Scientist: The target is a gamma-glutamylcyclotransferase family protein from Pareuzebyella sediminis: MVYLFSYGSLQEATIQLKLFDRELRGWPDVVSGFVLSKEKAYGAYPILNETKNPAHRISGTVFELSEQELIQADVYEGEAYKRKLIELESGKRAWLYIAN

The starting antibody Fv, numbered sequentially along each chain, is: VH: DVQLQESGPSLVKPSQTLSLTCSVTGDSIKRGLWSWIRKFPGNRLEYMGFVYLNDYTGYNPSLKSRISITRDTSKNQYYLDLNSVTTEDTATYYCANLAQSYWGQGTLVTVSA VL: DIVLTQSPATLSVTPGNSVSLSCRASQSVSDELHWYQQKSHESPRLLIKYASELLSGIPSRFSGSGSGTDFTLSINSVETEDFGMYFCQQRKGFQYTFGGGTKLEIK

Computed backbone of the complex, before any changes:
């Protein structure tokens, strides 16, 4: 089992049911050192830019999922994103999708 | 340098509420997950619970509705209230931020008639 | 929910010998298993995070291994400052628990 921090559509139960055939367990969390980009993926979806400034904080949800399910999330997010392993403000070590 | 300091009574009577304060210096409690942990006689540790983002809390199920963890960000303090104590609640109480590995020095609370 | 069982409860050792401490989880915690040392009259000190990641400043004679349900803390060539209590802690989800502890004492 691994953790994935989502700040976009992967937080939605409808999306999770379509991708994973289940709702994921999740908790509110915060990642620091990132800002929302003015540019959007595919013209519509949020992208994070790393700033390394701890005052820059993004609220979202951390989900517990399998490594197989993480691969499914990679397919869903597509080539506009890449994963980075980071530590959330809760102390959870989680994957985060950022601009590719 | 971040410091956590527990304060409160060292002696509480059975059936009363045990109330402790953790004063934090060197970092803001607006960020991170802030915990209470206790050590019983016989050296067993028990994780009690935390307060976090937007006053979100999580508690050890064994403490159920007896426990409340709150914070005052203007004072940079967070609090433990443990209701209806018995002698089995005699322990050393620690405040901690586990992610950053910050611990208070602990305060012994004895519950005795 | 998740019970951590540490064994042995007490481990007597002569300085210079090596020891292993066991922690078993009632269900998988993946690598979310952490090891603490607590000496008399001190706060717990984190030694190892994520089963095997040694914290900066902790002597290299300490090591951790395992994943899932079975975990081991090893101390090669125990020194006199190593005596005290050792606890495992799991952090799966937000339901943290500690093991019962192993007391490491001089033989």
């Amino acid at each position: 089992m691994v953790y994935l921090f989502s700040y976009g559509s992967l937080q939605e139960a409808t999306i999770q049911l379509k991708l994973f055939d289940r709702e994921l367990r999740g908790w509110p969390d915060v990642v620091s050192g990132f800002v929302l980009s003015k540019e959007k993926a595919y013209g519509a979806y949020p992208i994070l830019n790393e700033t390394k400034n701890p005052a820059h904080r993004i609220s979202g949800t951390v989900f517990e999922l399998s490594e197989q399910e993480l691969i499914q999330a990679d397919v869903y997010e597509g080539e506009a994103y890449k994963r980075k392993l980071i530590e959330l403000e809760s102390g959870k070590r989680a994957w985060l999708y950022i601009a590719n | 340098d971040v410091q956590l300091q527990e304060s409160g009574p060292s002696l509480v009577k059975p059936s009363q509420t045990l109330s402790l304060t953790c004063s934090v210096t060197g970092d803001s409690i607006k960020r991170g997950l802030w915990s209470w942990i206790r050590k019983f006689p016989g050296n067993r540790l028990e994780y009690m619970g935390f307060v976090y983002l937007n006053d979100y809390t999580g508690y050890n199920p064994s403490l159920k509705s007896r426990i409340s963890i709150t914070r005052d960000t203007s004072k940079n303090q967070y609090y433990l209230d443990l209701n209806s104590v018995t002698t089995e609640d005699t322990a050393t109480y620690y405040c901690a931020n586990l992610a950053q590995s910050y611990w208070g020095q602990g305060t012994l609370v004895t519950v005795s008639a | 929910d998740i019970v951590l069982t540490q064994s042995p409860a007490t481990l007597s050792v002569t300085p210079g010998n090596s020891v292993s401490l066991s922690c078993r989880a009632s269900q998988s915690v993946s690598d979310e298993l952490h090891w603490y040392q607590q000496k008399s009259h001190e706060s717990p000190r984190l030694l190892i995070k994520y089963a095997s990641e040694l914290l900066s400043g902790i002597p290299s004679r300490f090591s951790g291994s395992g994943s899932g349900t079975d975990f081991t803390l090893s101390i090669n060539s125990v020194e006199t400052e190593d005596f005290g209590m050792y606890f495992c802690q799991q952090r799966k989800g937000f339901q943290y628990t500690f093991g019962g502890g192993t007391k490491l004492e001089i033989k």

Colleague: Every structure and effect here is a computed prediction, not a measurement.

Scientist: What happens with heavy-chain K30→Q plus light-chain S30→K?

Colleague: The original lysine has no steady target contact, while the serine hydrogen-bonds to the backbone of target M1. The modelled interaction gets much weaker, with no reliable placement of the antibody. Losing the serine's bond could contribute, but neither swap is isolated.

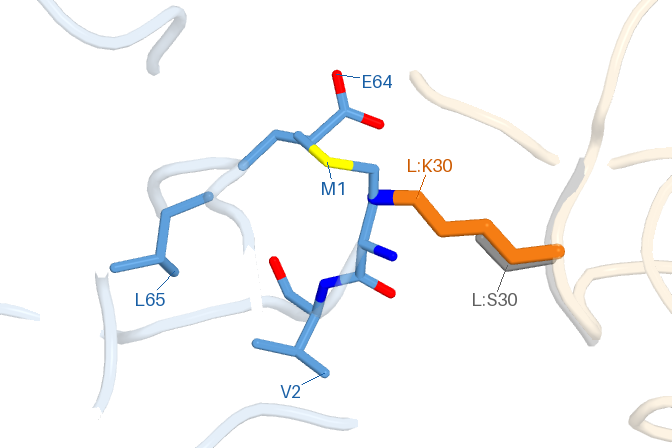
Light-chain S30→K is overlaid on the starting pose near target M1, V2, E64 and L65, with the old side chain gray, the new one orange and target residues blue. Each close-up shows one of several predicted models, with close polar atoms joined by dashes; the text follows the consensus of the predictions, so the two can differ.

Scientist: And light-chain Y50→D?

Colleague: This CDR-L2 tyrosine lies against target R93. The swap is predicted to be severely damaging, leaving the binding mode uncertain. Aspartate complements arginine's charge, but probably cannot replace the ring's broad packing surface.

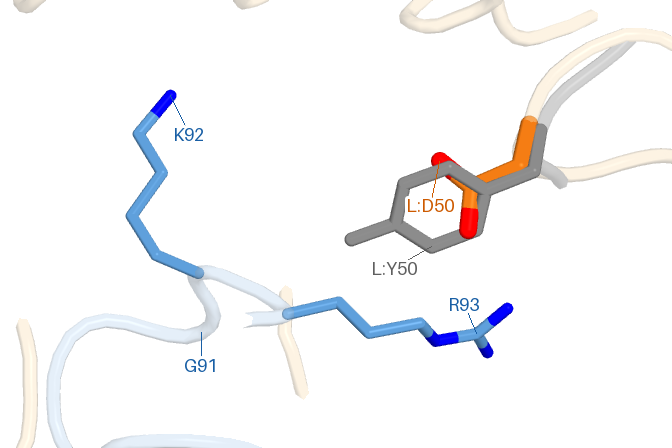
Light-chain Y50→D is overlaid near target G91, K92 and R93.

Scientist: How about heavy-chain Y52→K?

Colleague: That CDR-H2 tyrosine rests against target D29, E89 and S90, hydrogen-bonding to D29 and the S90 backbone. The variant underperforms badly in silico and yields no dependable pose. Despite the nearby acids, partly burying a charge here may cost too much.

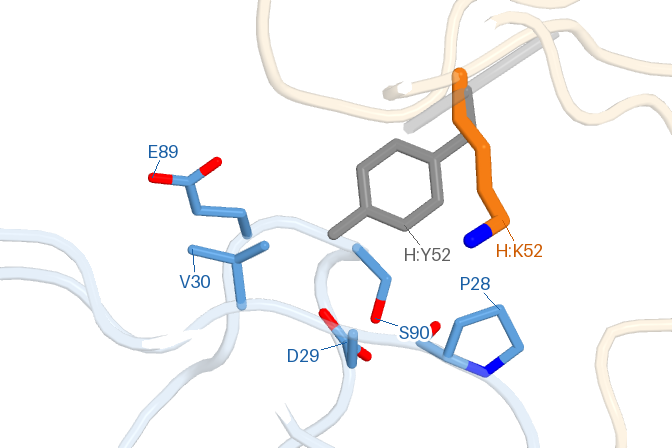
Heavy-chain Y52→K is superimposed beside target P28, D29, V30, E89 and S90.

Scientist: What does light-chain K49→E do?

Colleague: This framework lysine sits near target R93, another positive charge. Reversing it is expected to reduce affinity sharply, and no convincing complex emerges. The contacts don't explain this, though glutamate might repel light-chain E53, which already pairs with that arginine.

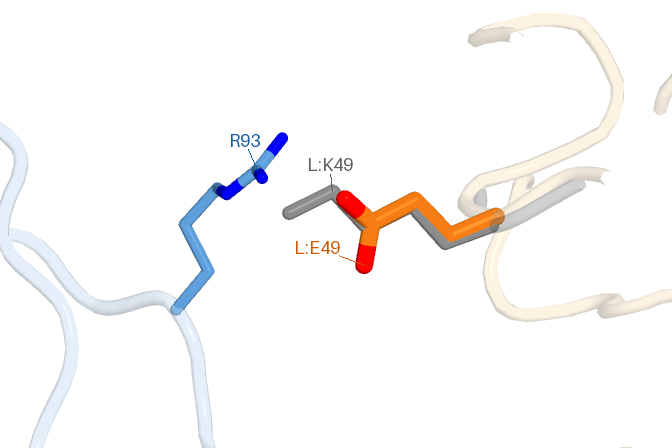
Light-chain K49→E is overlaid beside target R93.

Scientist: Suppose heavy-chain Y52→F comes with light-chain G93→E?

Colleague: The tyrosine bonds to target D29 and S90, and the CDR-L3 glycine's backbone bonds to target Y3 and K92. This pair is predicted to be very damaging, with no trustworthy pose. Phenylalanine lacks the hydroxyl, and glutamate may crowd a closely fitting loop; either could be responsible.

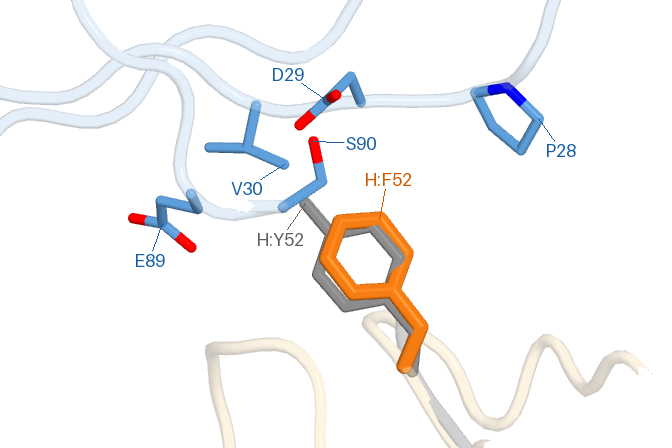
Heavy-chain Y52→F is overlaid near target P28, D29, V30, E89 and S90.

Scientist: And heavy-chain A99→L?

Colleague: This CDR-H3 alanine just grazes target E87, S90 and G91. With leucine, the modelled interaction becomes far weaker, so the starting design is still the baseline. The antibody's placement is unresolved, possibly because there is little room for a larger side chain.

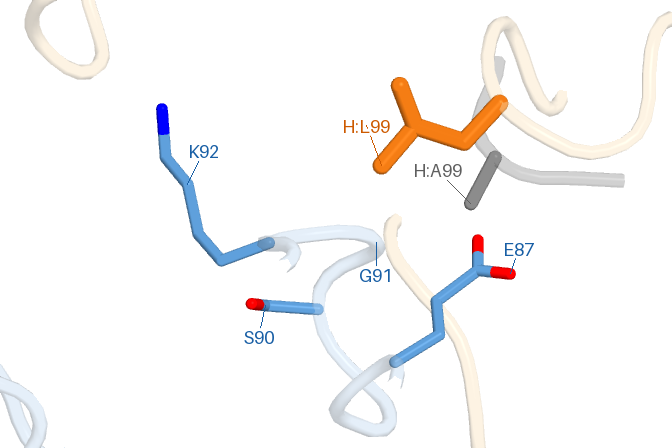
Heavy-chain A99→L is superimposed near target E87, S90, G91 and K92.

Scientist: What about heavy-chain Y52→M?

Colleague: Again this replaces the ring that meets target D29, E89 and S90. The variant greatly outperforms the start in silico and becomes the baseline. Methionine only brushes target P28, D29 and S90, and light-chain S30 loses its bond to target M1, so the contacts don't account for the gain. Perhaps a flexible, uncharged side chain lets the surrounding loops settle better.

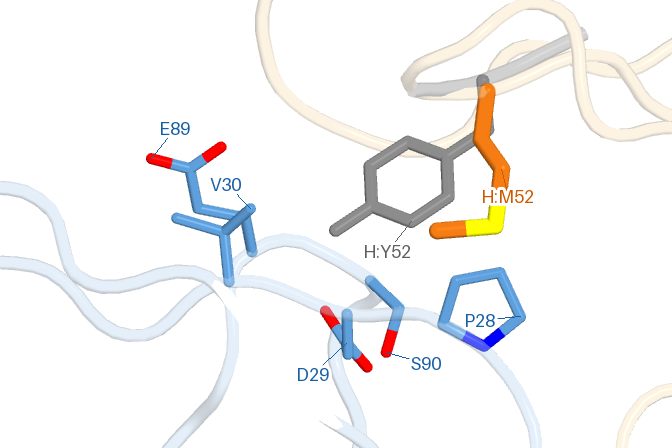
Heavy-chain Y52→M appears with target P28, D29, V30, E89 and S90.

Scientist: From there, how do heavy-chain G32→L and light-chain Y50→L fare?

Colleague: The glycine lightly contacts target E89, and the tyrosine leans on target R93. Together the swaps are expected to reduce affinity greatly. The pose shifts: heavy-chain L32 presses against E89, light-chain L50 scarcely reaches R93, and heavy-chain L53 loses contact with target V30. That fits a need for the aromatic ring, though the glycine swap may also matter.

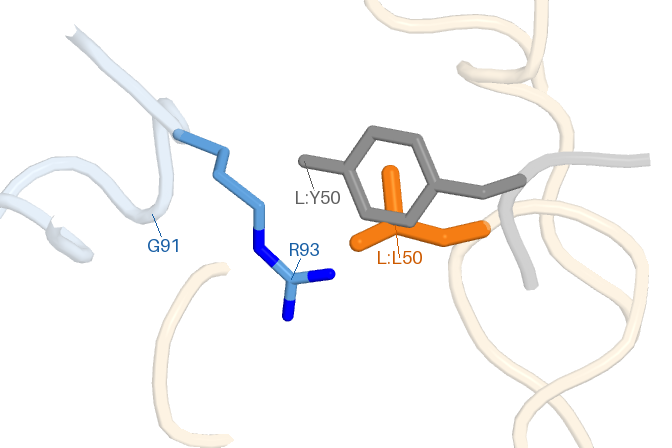
Light-chain Y50→L appears with target G91 and R93.

Scientist: And heavy-chain K30→G alone?

Colleague: In the baseline, this CDR-H1 lysine makes marginal contact with target R57. The swap is predicted to be advantageous and is carried forward. Glycine's contact is equally faint, so no new bond explains it. Removing positive charge near the arginine, or freeing the loop's backbone, might help.

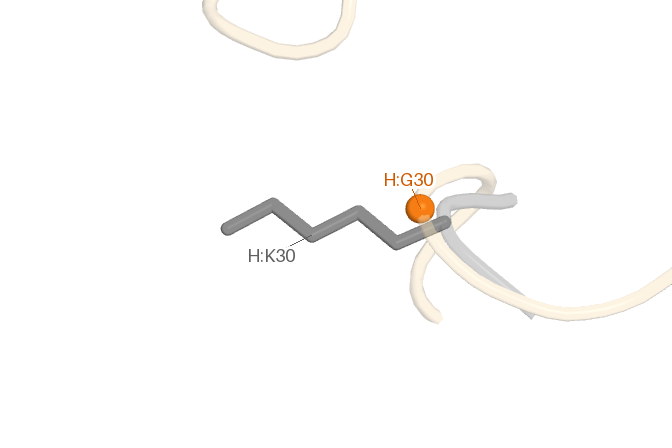
Heavy-chain K30→G is shown with no target residue close enough to draw.

Scientist: What follows from light-chain R91→M?

Colleague: This CDR-L3 arginine hydrogen-bonds through its backbone to target K92. The modelled interaction weakens drastically, and no reliable arrangement emerges. Methionine has the same backbone groups, so that contact leaves the result unexplained.

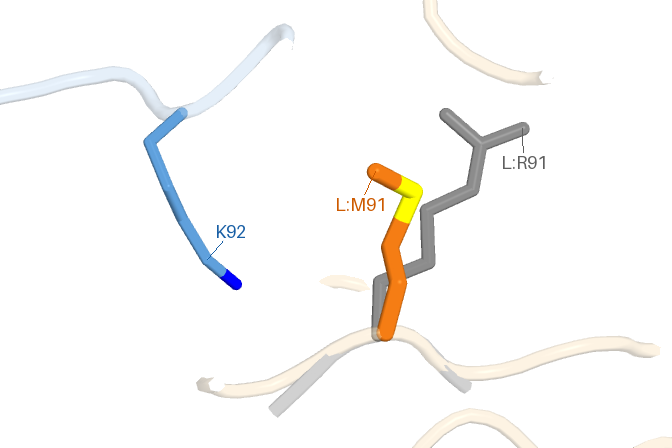
Light-chain R91→M is overlaid beside target K92.

Scientist: How about heavy-chain L33→R with heavy-chain L53→T?

Colleague: L33 sits against target S90, and L53 against target D29 and V30. The variant underperforms the baseline by a wide margin in silico. Arginine still meets S90, while threonine keeps V30 and hydrogen-bonds to target R57 and E89. However, heavy-chain R31 stops packing against E89, and salt bridges vanish between light-chain E32 and target K92, and between light-chain K92 and target E64. Those losses plausibly outweigh the new bonds.

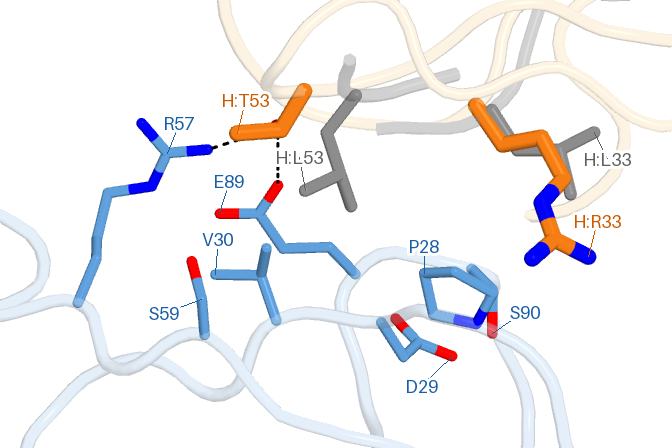
Heavy-chain L53→T and L33→R appear with target P28, D29, V30, R57, S59, E89 and S90.

Scientist: And heavy-chain G32→D?

Colleague: The glycine's backbone now hydrogen-bonds to target E89. Aspartate is predicted to be highly damaging, leaving the pose undetermined. It may repel E89, although the earlier leucine variant suggests that simply adding a side chain could be troublesome.

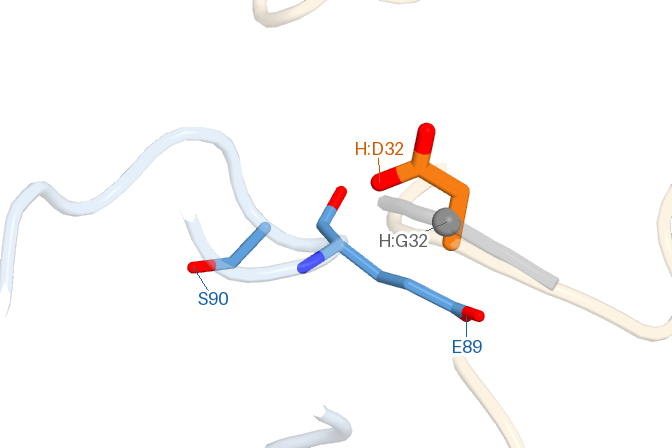
Heavy-chain G32→D is superimposed beside target E89 and S90.

Scientist: What of heavy-chain A99→F plus light-chain G93→D?

Colleague: The alanine skims target E89, S90 and G91, while the glycine's backbone bonds to target Y3 and K92. Expected affinity falls steeply, with no credible docking. Both swaps enlarge small residues near the target, so crowding at either is plausible.

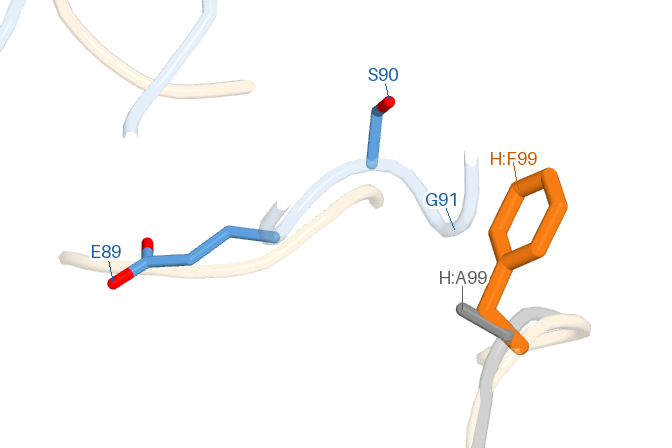
Heavy-chain A99→F is overlaid near target E89, S90 and G91.

Scientist: And heavy-chain L53→G with light-chain G93→S?

Colleague: The leucine covers target D29 and V30, and the glycine makes those same backbone bonds. The modelled interaction gets much weaker. In a shifted pose, heavy-chain G53 has no steady contact and light-chain S93 hardly reaches target K92. Heavy-chain D27 gains a salt bridge to target R57 and heavy-chain L33 engages target E89, but heavy-chain R31 loses its hold on target P54 and E89. Lost hydrophobic packing or an altered light-chain loop could drive the shift.

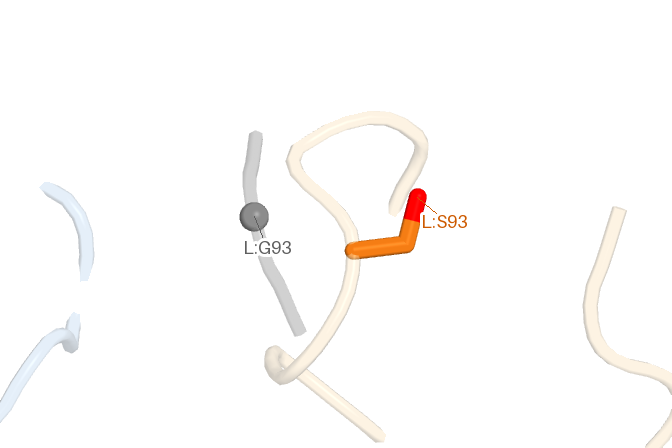
Light-chain G93→S is shown with the old binder laid onto the new pose and no target residue close enough to draw.

Scientist: What about light-chain R91→N and K92→R together?

Colleague: The original arginine's backbone bonds to target K92, and the light-chain lysine forms a salt bridge with target E64. The pair is predicted to be tolerated, with essentially no change, and is not carried forward. Both contacts persist, although light-chain G93 loses its bond to target K92. Presumably either positive side chain can serve E64.

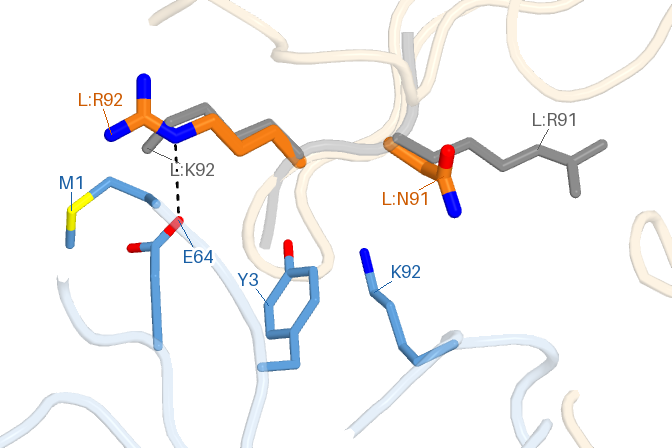
Light-chain K92→R and R91→N appear with target M1, Y3, E64 and K92.

Scientist: And heavy-chain L53→V with light-chain R91→G?

Colleague: Beforehand, the leucine contacts target D29 and V30, and the arginine's backbone bonds to target K92. The combination is expected to enhance affinity and becomes the baseline. Valine nestles against target P28 and V30, and the new glycine keeps the backbone bond, while light-chain G93 loses its own to target K92. A compact hydrophobic group or a more flexible loop may fit better, but neither swap can take the credit alone.

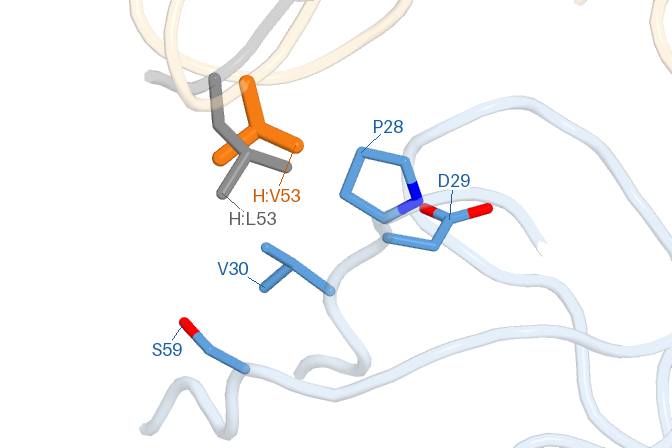
Heavy-chain L53→V appears with target P28, D29, V30 and S59.

Scientist: Which design comes out best overall?

Colleague: The one combining heavy-chain K30→G, Y52→M and L53→V with light-chain R91→G. It far outperforms the start in silico, with a confidently predicted interface. Its sequence is: VH: DVQLQESGPSLVKPSQTLSLTCSVTGDSIGRGLWSWIRKFPGNRLEYMGFVMVNDYTGYNPSLKSRISITRDTSKNQYYLDLNSVTTEDTATYYCANLAQSYWGQGTLVTVSA VL: DIVLTQSPATLSVTPGNSVSLSCRASQSVSDELHWYQQKSHESPRLLIKYASELLSGIPSRFSGSGSGTDFTLSINSVETEDFGMYFCQQGKGFQYTFGGGTKLEIK

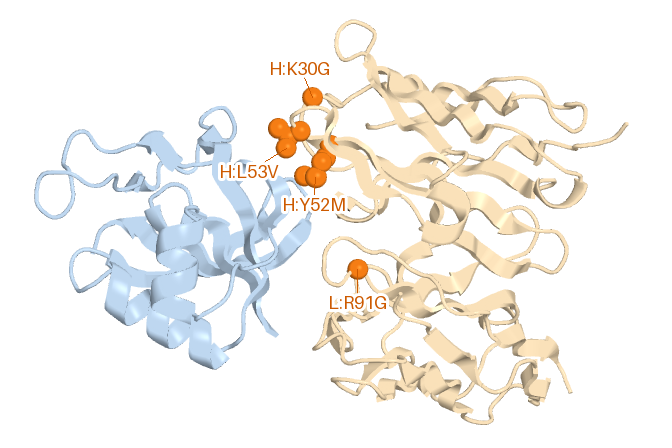
The final complex shows the target in pale blue and the binder in pale orange, with side chains that differ from the start as orange spheres.

Scientist: So what does this target want from a binder?

Colleague: The predictions favor uncharged packing along target W27 to V30, supplied by heavy-chain M52, V53 and Y56. Heavy-chain L33 meets target S90, and aromatic light-chain F94 covers target W27, V62, S90 and K92. Light-chain Y50 lays its ring against target R93 and bonds to the backbone of target G91.

Complementary charges accompany that packing: heavy-chain R31 pairs with target E89, and light-chain E32, E53 and K92 pair with target K92, R93 and E64, respectively. Several of these packing and charged positions are never varied, so their importance is inferred from structure alone.

The predictions also favor small residues: glycine at heavy-chain 30 and 32 and light-chain 93, and alanine at heavy-chain 99. Light-chain 91 accepts glycine or asparagine, though that evidence, like that for light-chain 93, comes from paired swaps. The choices to avoid are methionine at light-chain 91, lysine at heavy-chain 52, bulk at heavy-chain 99, and acids at heavy-chain 32 or light-chain 49 and 50. An opposite charge nearby on the target is not enough to make a swap favorable.